# A nanobody against an Hpt domain-containing protein: review of the variants

The nanobody covered a mostly helical surface of an Hpt domain-containing protein from Eubacteriales. The patch was rich in aspartate and glutamate, with several leucines and serines among them, and included a short loop.

Target sequence: MDKEVFLALLEDSGVNISQALGRFMGNEALFLSFIGKLPEKLQFEPILQALEQEDEEEFYMRVHGLKGMAGNLSIESIHDCAQAILVEFRASKFQNKKKLLSLVEEARRESESLSDLIQQYQKEEKA

Starting nanobody sequence: QVQLQESGGGLVQPGGSLRLSCAASGFDIGKRTMNWVRQAPGEGREWVSSISAIRGRTYYADSVKGRFTIARDNVKNTLYLLMDSLKSDDTAVYYCARLRGVGQASLGRAVSWGQGTQVTVSS

Predicted structure:
Amino acid sequence: MDKEVFLALLEDSGVNISQALGRFMGNEALFLSFIGKLPEKLQFEPILQALEQEDEEEFYMRVHGLKGMAGNLSIESIHDCAQAILVEFRASKFQNKKKLLSLVEEARRESESLSDLIQQYQKEEKA
Amino acid sequence: QVQLQESGGGLVQPGGSLRLSCAASGFDIGKRTMNWVRQAPGEGREWVSSISAIRGRTYYADSVKGRFTIARDNVKNTLYLLMDSLKSDDTAVYYCARLRGVGQASLGRAVSWGQGTQVTVSS
């Protein structure tokens, strides 16, 4: 797929392309370089493990990092999910683990959708 | 000029099956993430299912996983929701939608909606 189609599909995955390019001062290549590394950085196993172990410091650090990364790249879908996790965590810590798990699974779903698109784009460029 | 029009709703008994269709125009359905969303009487909207652009990866809400199947036909430019093992809790207006993302949170980032089709599951 060509680059313009990829950018349109990033919007479908919750990326605010206009805002992202503004933050990168129009450097589209740099923005796309960061986007290309997302599949390896969007790893949810450490978050799920921290939830299972009720490790407050690790859970907060990981989810806050996810929110910050998504915010820097204008990935509203993942940013909003991470923010919702943090709101629940600040309110009840691990007292509502079912709700926390549901919110984490929603973030993972958004991340998997985005990673799949990125990996498909990368695969077609090598062909 | 994106237009989405649902059809295939109706009255069905518990345990029954139904297939919803959403005819799309103004864009290529195979190149966009597409969603089914439902709204029960007196309730907010609930995300049901998504199918991703290009590869067609599918996602389901826990409440419908294993019972519903989202699919598309790129030749007819049509989205489908095959509903099996229907329960009274599935009674709702069903919408197809373009959202920015997948899952419940994406309802706050809607691009376009269909008019909806009523599904009623009644004993």

Residues are numbered sequentially along each chain, not by an antibody scheme. All structures and binding outcomes here were computed, and none was checked by experiment.

In the starting model, the binder's CDR1 loop met target Asp12, while CDR2 reached target Leu9, Arg109, Ser113 and Gln120. CDR3 stretched from target Asp12 and Gly14 across Glu106, Arg109 and Glu110 to Glu76, Ser77 and Asp80. Both chains have an arginine at position 109.

## 1. Glycine 103 to lysine

Swapping CDR3 glycine 103 to lysine made predicted affinity fall sharply from that of the starting design. The glycine had only grazed target Glu106, Arg109 and Glu110, and with lysine the binder could not be placed reliably. Although the nearby glutamates might seem to suit a positive charge, the loop may have needed glycine's small size or backbone freedom.

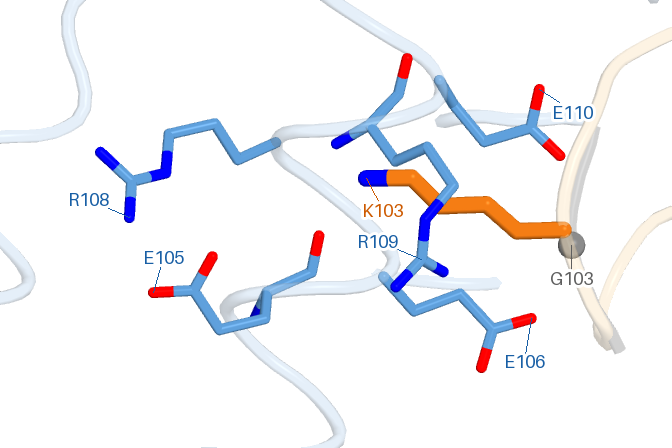
Glycine 103 to lysine, laid onto the earlier pose, with the old side chain in gray, the new in orange, and target residues including Glu106, Arg109 and Glu110 in blue. Each close-up shows one of several predicted models, with close polar atoms joined by dashes; the text counts only contacts that most of the models share.

## 2. Glycine 103 to aspartate

The variant changing glycine 103 to aspartate ranked far worse than the start. Glycine's light contact with target Glu106, Arg109 and Glu110 gave way to an uncertain binding arrangement. Since opposite charges both fared badly, the loss of glycine was a likelier cause than charge.

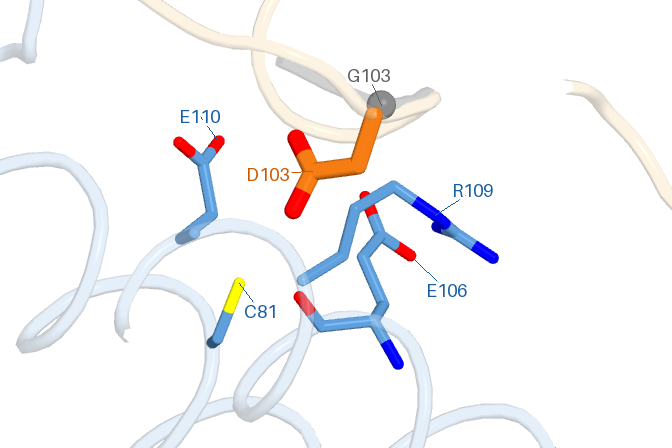
Glycine 103 to aspartate, laid onto the earlier pose, with target Cys81, Glu106, Arg109 and Glu110.

## 3. Arginine 109 to glutamine

Changing the binder's arginine 109 to glutamine, in CDR3, was expected to hurt greatly. The arginine had rested against target Glu76 and Ser77 and formed salt bridges with Asp80 and Glu110. No dependable complex emerged with glutamine, which is shorter and neutral and probably could not replace that pairing of charges.

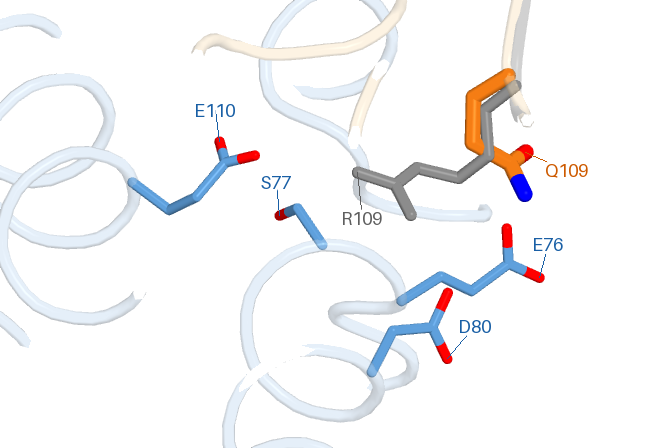
Binder arginine 109 to glutamine, laid onto the earlier pose, with target Glu76, Ser77, Asp80 and Glu110.

## 4. Leucine 99 to tyrosine

With the swap of CDR3 leucine 99 to tyrosine, predicted affinity decreased steeply. The leucine had only brushed target Asp12, yet the variant had no clear placement on the target. So slight a contact did not explain the result, though the larger ring may have disturbed the loop's own shape.

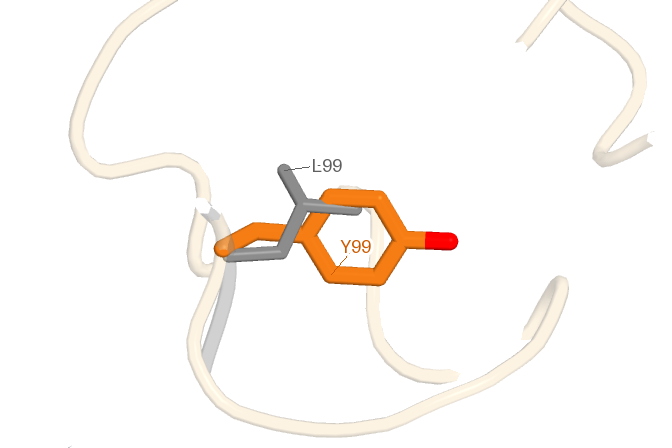
Leucine 99 to tyrosine, with no target residue close enough to be drawn.

## 5. Glycine 101 to arginine

The swap of CDR3 glycine 101 to arginine was expected to give a much weaker binder than the start. The glycine's backbone had hydrogen-bonded to the backbone of target Asp12, whereas the arginine variant could not be positioned with confidence. Such a close approach of main chains probably left little room for a side chain.

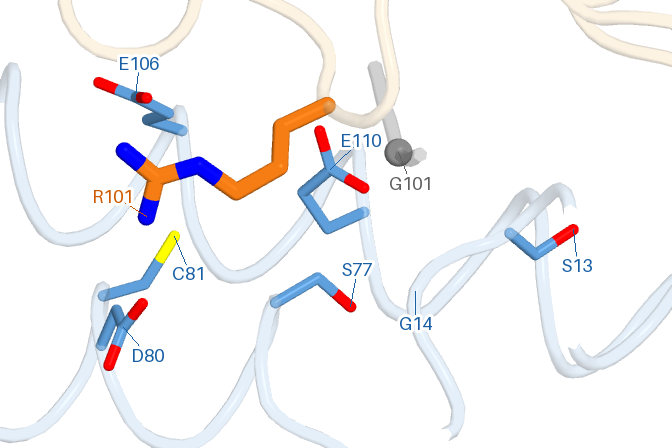
Glycine 101 to arginine, with target residues including Ser13, Gly14, Asp80 and Glu110.

## 6. Glycine 103 to arginine

Swapping glycine 103 to arginine produced a variant that ranked far worse than the start. Where glycine had sat lightly beside target Glu106, Arg109 and Glu110, arginine yielded no trustworthy interface. Together with lysine and aspartate, this suggested that a residue can matter through loop geometry while making almost no contact.

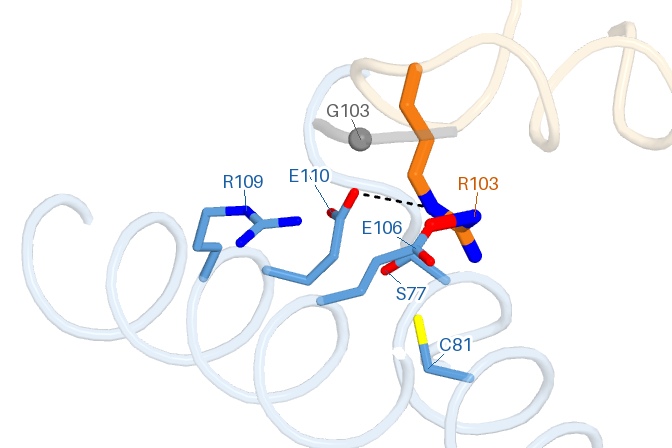
Glycine 103 to arginine, with target Ser77, Cys81, Glu106, Arg109 and Glu110.

## 7. Arginine 100 to tyrosine

Changing CDR3 arginine 100 to tyrosine caused a large fall in predicted affinity. The arginine had lain against Gly14 in the target's loop, and the tyrosine variant's binding mode was unresolved. A flexible, positive side chain may have suited this acidic surface better than a rigid, neutral ring, but the Gly14 contact alone did not establish that.

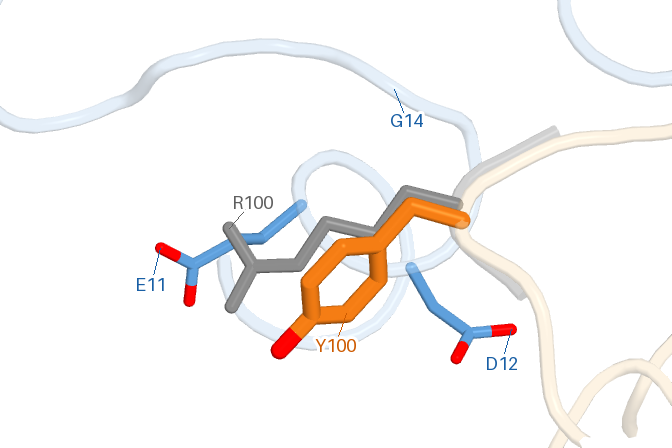
Arginine 100 to tyrosine, with target Glu11, Asp12 and Gly14.

## 8. Serine 52 to proline

Swapping CDR2 serine 52 to proline made predicted affinity rise sharply, and this variant became the running best. Neither residue kept a steady contact with the target, so the effect appeared indirect. Binder Ile54 gained packing against target Asp116 and Leu117, and binder Thr33 against target Asp12. Binder Arg55 lost its contact with target Gln120 but also no longer sat near the like charge of target Lys123. Proline restricts the backbone and may have held CDR2 in a better-fitting shape.

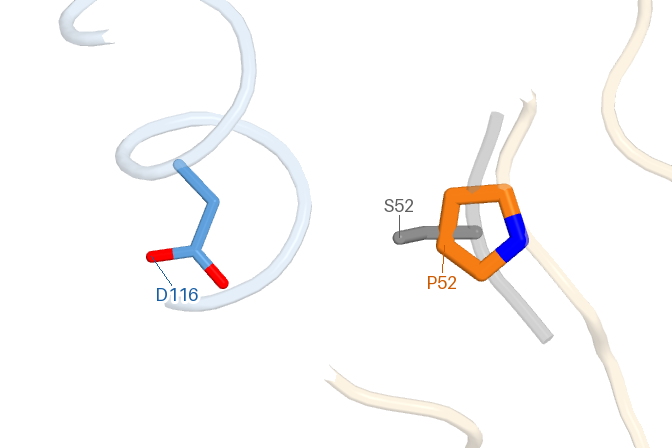
Serine 52 to proline, with target Asp116.

## 9. Tyrosine 59 to leucine

On the running best, now carrying Pro52, the swap of CDR2 tyrosine 59 to leucine was expected to hurt greatly. The tyrosine had packed against target Arg109 and Ser113 and hydrogen-bonded to the Ser113 backbone. Leucine scarcely reached either residue, and binder Val102 also lost its packing against target Arg109. The site probably favored the reach, flat face and polar tip of tyrosine.

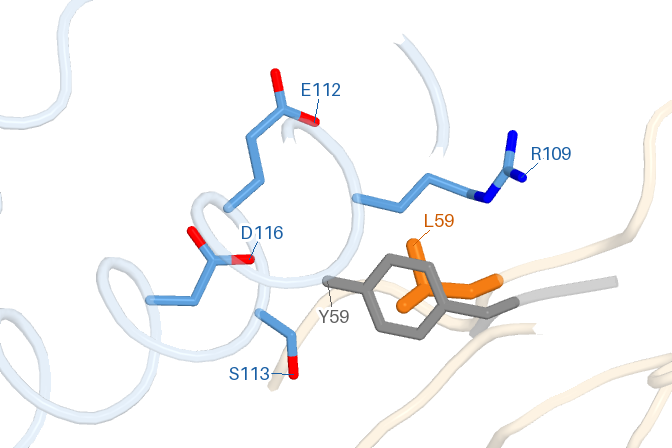
Tyrosine 59 to leucine, with target Arg109, Glu112, Ser113 and Asp116.

## 10. Alanine 53 to tyrosine

The variant changing CDR2 alanine 53 to tyrosine ranked far worse than the running best. Alanine had nestled against target Leu9, while tyrosine left the complex without a reliable arrangement. A spot that accommodated a methyl group may have been too tight for an aromatic ring.

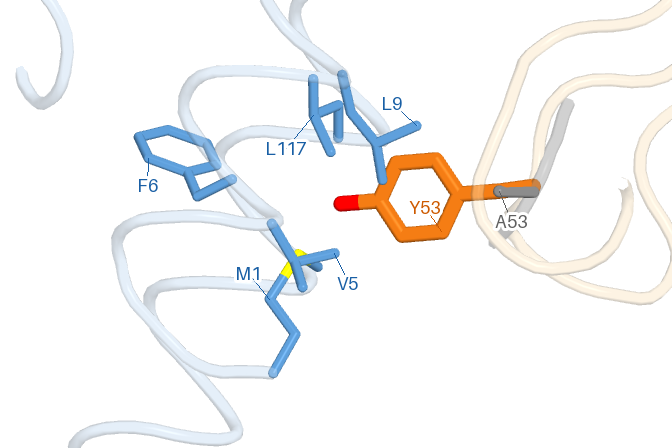
Alanine 53 to tyrosine, laid onto the earlier pose, with target residues including Val5, Phe6, Leu9 and Leu117.

## 11. Arginine 57 to tyrosine

After the swap of CDR2 arginine 57 to tyrosine, predicted affinity decreased greatly. In the running best, the arginine had packed against target Glu112 and formed salt bridges with Glu112 and Asp116. The variant sat differently on the target, its tyrosine touching Asp2, Glu4 and Val5 and hydrogen-bonding to Glu4. Removing the positive charge plausibly released an anchor for the earlier orientation.

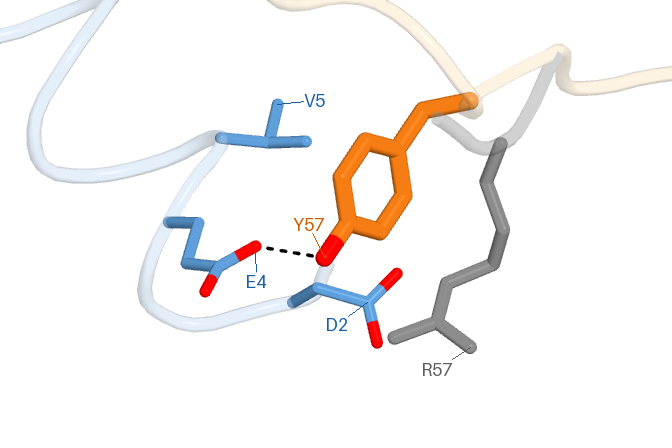
Arginine 57 to tyrosine, with the old binder laid onto the new pose beside target Asp2, Glu4 and Val5.

## 12. Valine 102 to leucine

Changing CDR3 valine 102 to leucine was expected to help, and the swap joined Pro52 in the running best. Valine had packed against target Arg109 and made a hydrogen bond from its backbone to Glu110. Leucine kept both and added packing against Glu110, probably through its longer reach.

Elsewhere, binder Thr33 traded packing for a hydrogen bond with target Asp12, binder Tyr59 gained a hydrogen bond to target Glu112, and binder Ala105 met target Asp80. Binder Arg32 lost its salt bridge to target Asp12, and binder Ala53 its contact with target Leu9, so no single contact clearly accounted for the gain.

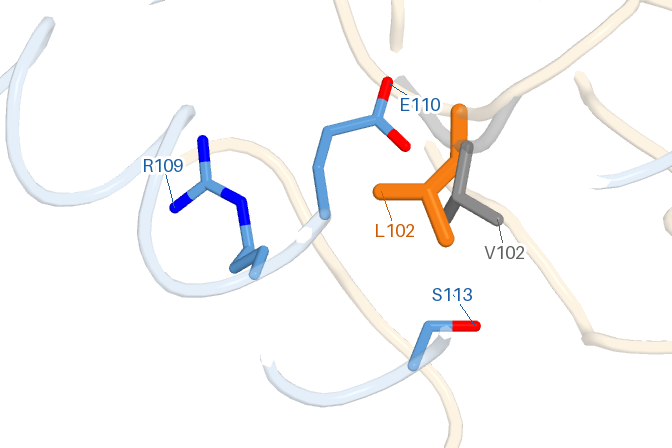
Valine 102 to leucine, with target Arg109, Glu110 and Ser113.

## 13. Tyrosine 59 to histidine

The swap of tyrosine 59 to histidine was expected to give a weaker binder than the new running best. Histidine still lay against target Arg109 but lacked tyrosine's packing with Ser113 and its hydrogen bonds to Glu112 and the Ser113 backbone. Binder Ala105 also left target Asp80. A restored salt bridge from binder Arg32 to target Asp12 and a backbone hydrogen bond from binder Arg57 to target Asp116 did not compensate. The smaller ring seemed to do only part of tyrosine's job.

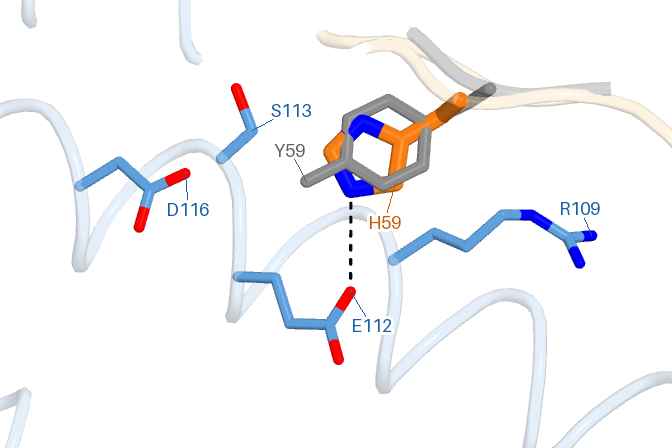
Tyrosine 59 to histidine, with target Arg109, Glu112, Ser113 and Asp116.

## 14. Glutamine 104 to lysine

Swapping CDR3 glutamine 104 to lysine made predicted affinity fall steeply. The glutamine had hydrogen-bonded to target Glu106 through its backbone, and the lysine variant found no well-defined position. Lysine could in principle make the same bond and complement the glutamate's charge, so the contacts left this result unexplained.

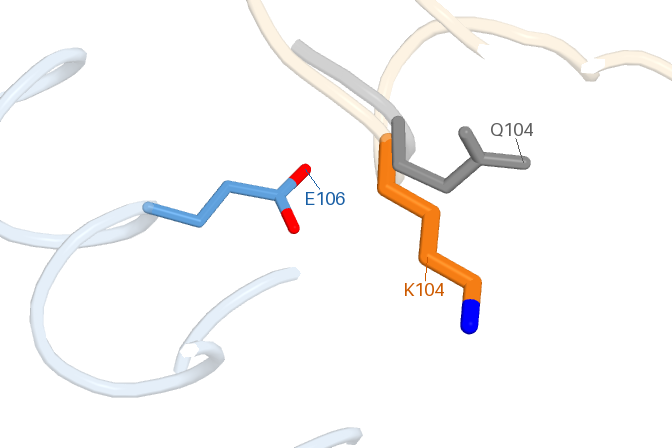
Glutamine 104 to lysine, laid onto the earlier pose, with target Glu106.

## 15. Leucine 102 to tyrosine

The variant changing leucine 102 to tyrosine ranked far worse than the running best. Tyrosine kept the packing and backbone hydrogen bond with target Glu110 but leaned on Ser113 in place of target Arg109. The contact changes that had accompanied leucine at binder Arg32, Thr33, Ala53, Tyr59 and Ala105 were all reversed. Across valine, leucine and tyrosine, a medium-sized aliphatic side chain appeared to fit best.

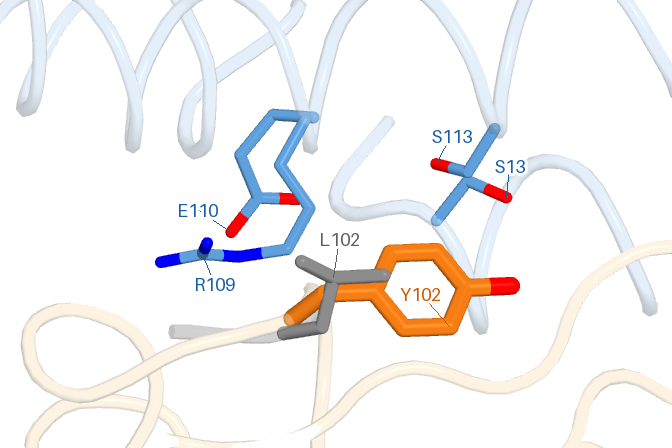
Leucine 102 to tyrosine, with target Ser13, Arg109, Glu110 and Ser113.

## 16. Glycine 101 to serine

Changing glycine 101 to serine was expected to hurt greatly. Serine preserved the backbone bond to target Asp12, packed against Ser13, and added hydrogen bonds to the Ser13 backbone and Glu110. However, binder Tyr59 lost its bond to target Glu112, and binder Ala105 its contact with target Asp80. The added contacts made the size of the drop hard to explain. Given the arginine result, even a small side chain may have strained this part of the loop.

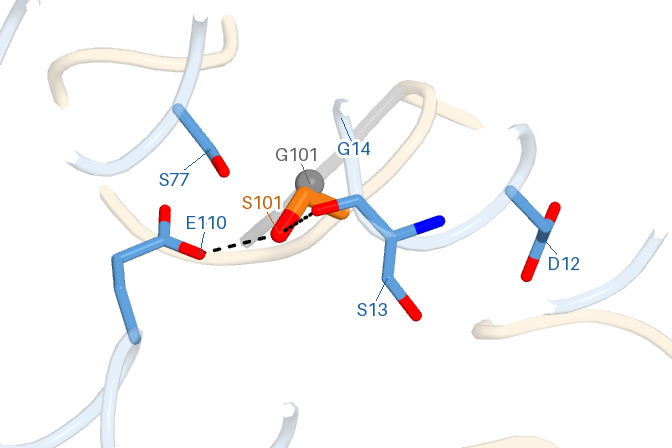
Glycine 101 to serine, with target residues including Asp12, Ser13 and Glu110.

## 17. Glutamine 104 to alanine

With the swap of glutamine 104 to alanine, predicted affinity decreased. The backbone hydrogen bond to target Glu106 disappeared, leaving only a glancing contact. Since lysine had also fared poorly, glutamine's side chain may have helped to position the backbone for that bond.

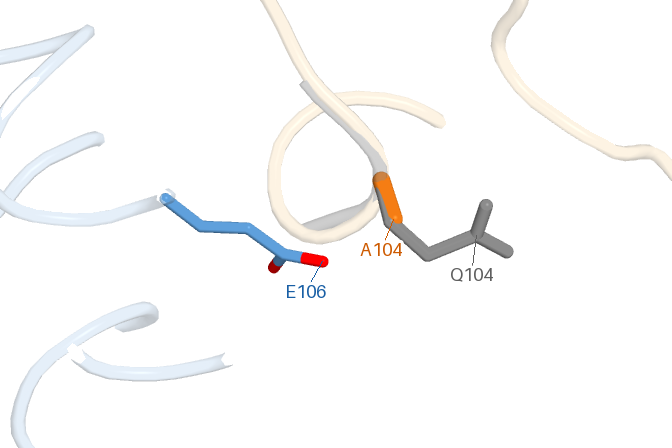
Glutamine 104 to alanine, with target Glu106.

## 18. Alanine 105 to leucine

With the swap of CDR3 alanine 105 to leucine, predicted affinity increased, and the variant became the running best. Alanine had touched target Asp80 and Cys81. Leucine packed against Cys81 and Glu106 and retained the backbone hydrogen bond to Glu106, while binder Arg109 regained a salt bridge with target Glu110. The larger nonpolar side chain probably filled the space between the target's helices more fully.

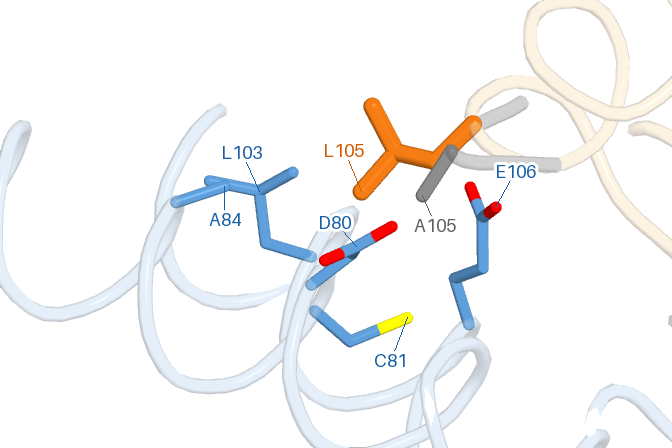
Alanine 105 to leucine, with target Asp80, Cys81, Ala84, Leu103 and Glu106.

## The final design and what the target favored

The best design overall combined serine 52 to proline, valine 102 to leucine and alanine 105 to leucine. It ranked far better than the start, and its interface was predicted with confidence.

Final sequence: QVQLQESGGGLVQPGGSLRLSCAASGFDIGKRTMNWVRQAPGEGREWVSSIPAIRGRTYYADSVKGRFTIARDNVKNTLYLLMDSLKSDDTAVYYCARLRGLGQLSLGRAVSWGQGTQVTVSS

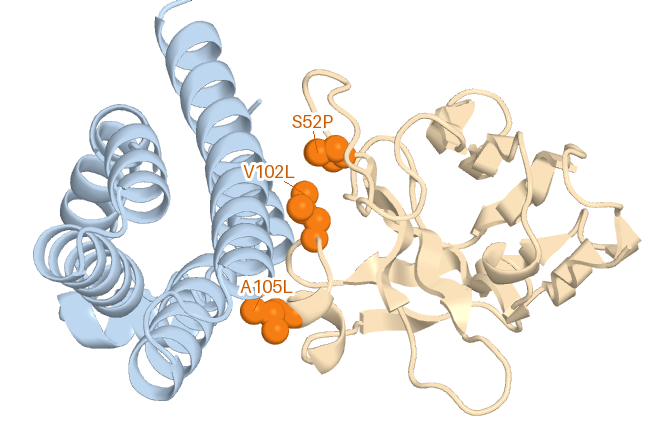
The whole final complex, with the target in pale blue, the binder in pale orange and the side chains that differ from the start as orange spheres.

The predictions favored arginines facing the target's acidic groups. In the final model, binder Arg57 paired with target Glu112 and Asp116, binder Arg100 with target Glu76, and binder Arg109 with target Asp80 and Glu110.

For packing, they favored tyrosine at binder position 59 and leucine at 102, which joined framework Trp47 around target Arg109, along with leucine at 105 against target Cys81. In CDR2, the preference was for a small residue at 53 and proline at 52, which accompanied the packing of binder Ile54 against target Leu117. In CDR3, it was for glycines at 101 and 103 and glutamine at 104, within a stretch whose backbone hydrogen-bonded to target Asp12, Glu106 and Glu110.

The predictions argued against replacing those glycines, neutralizing those arginines, shortening Tyr59, or placing tyrosine at binder positions 53, 99 or 102. Despite the acidic surface, they also disfavored new positive charges at binder positions 101, 103 and 104, where loop shape seemed to matter more than charge.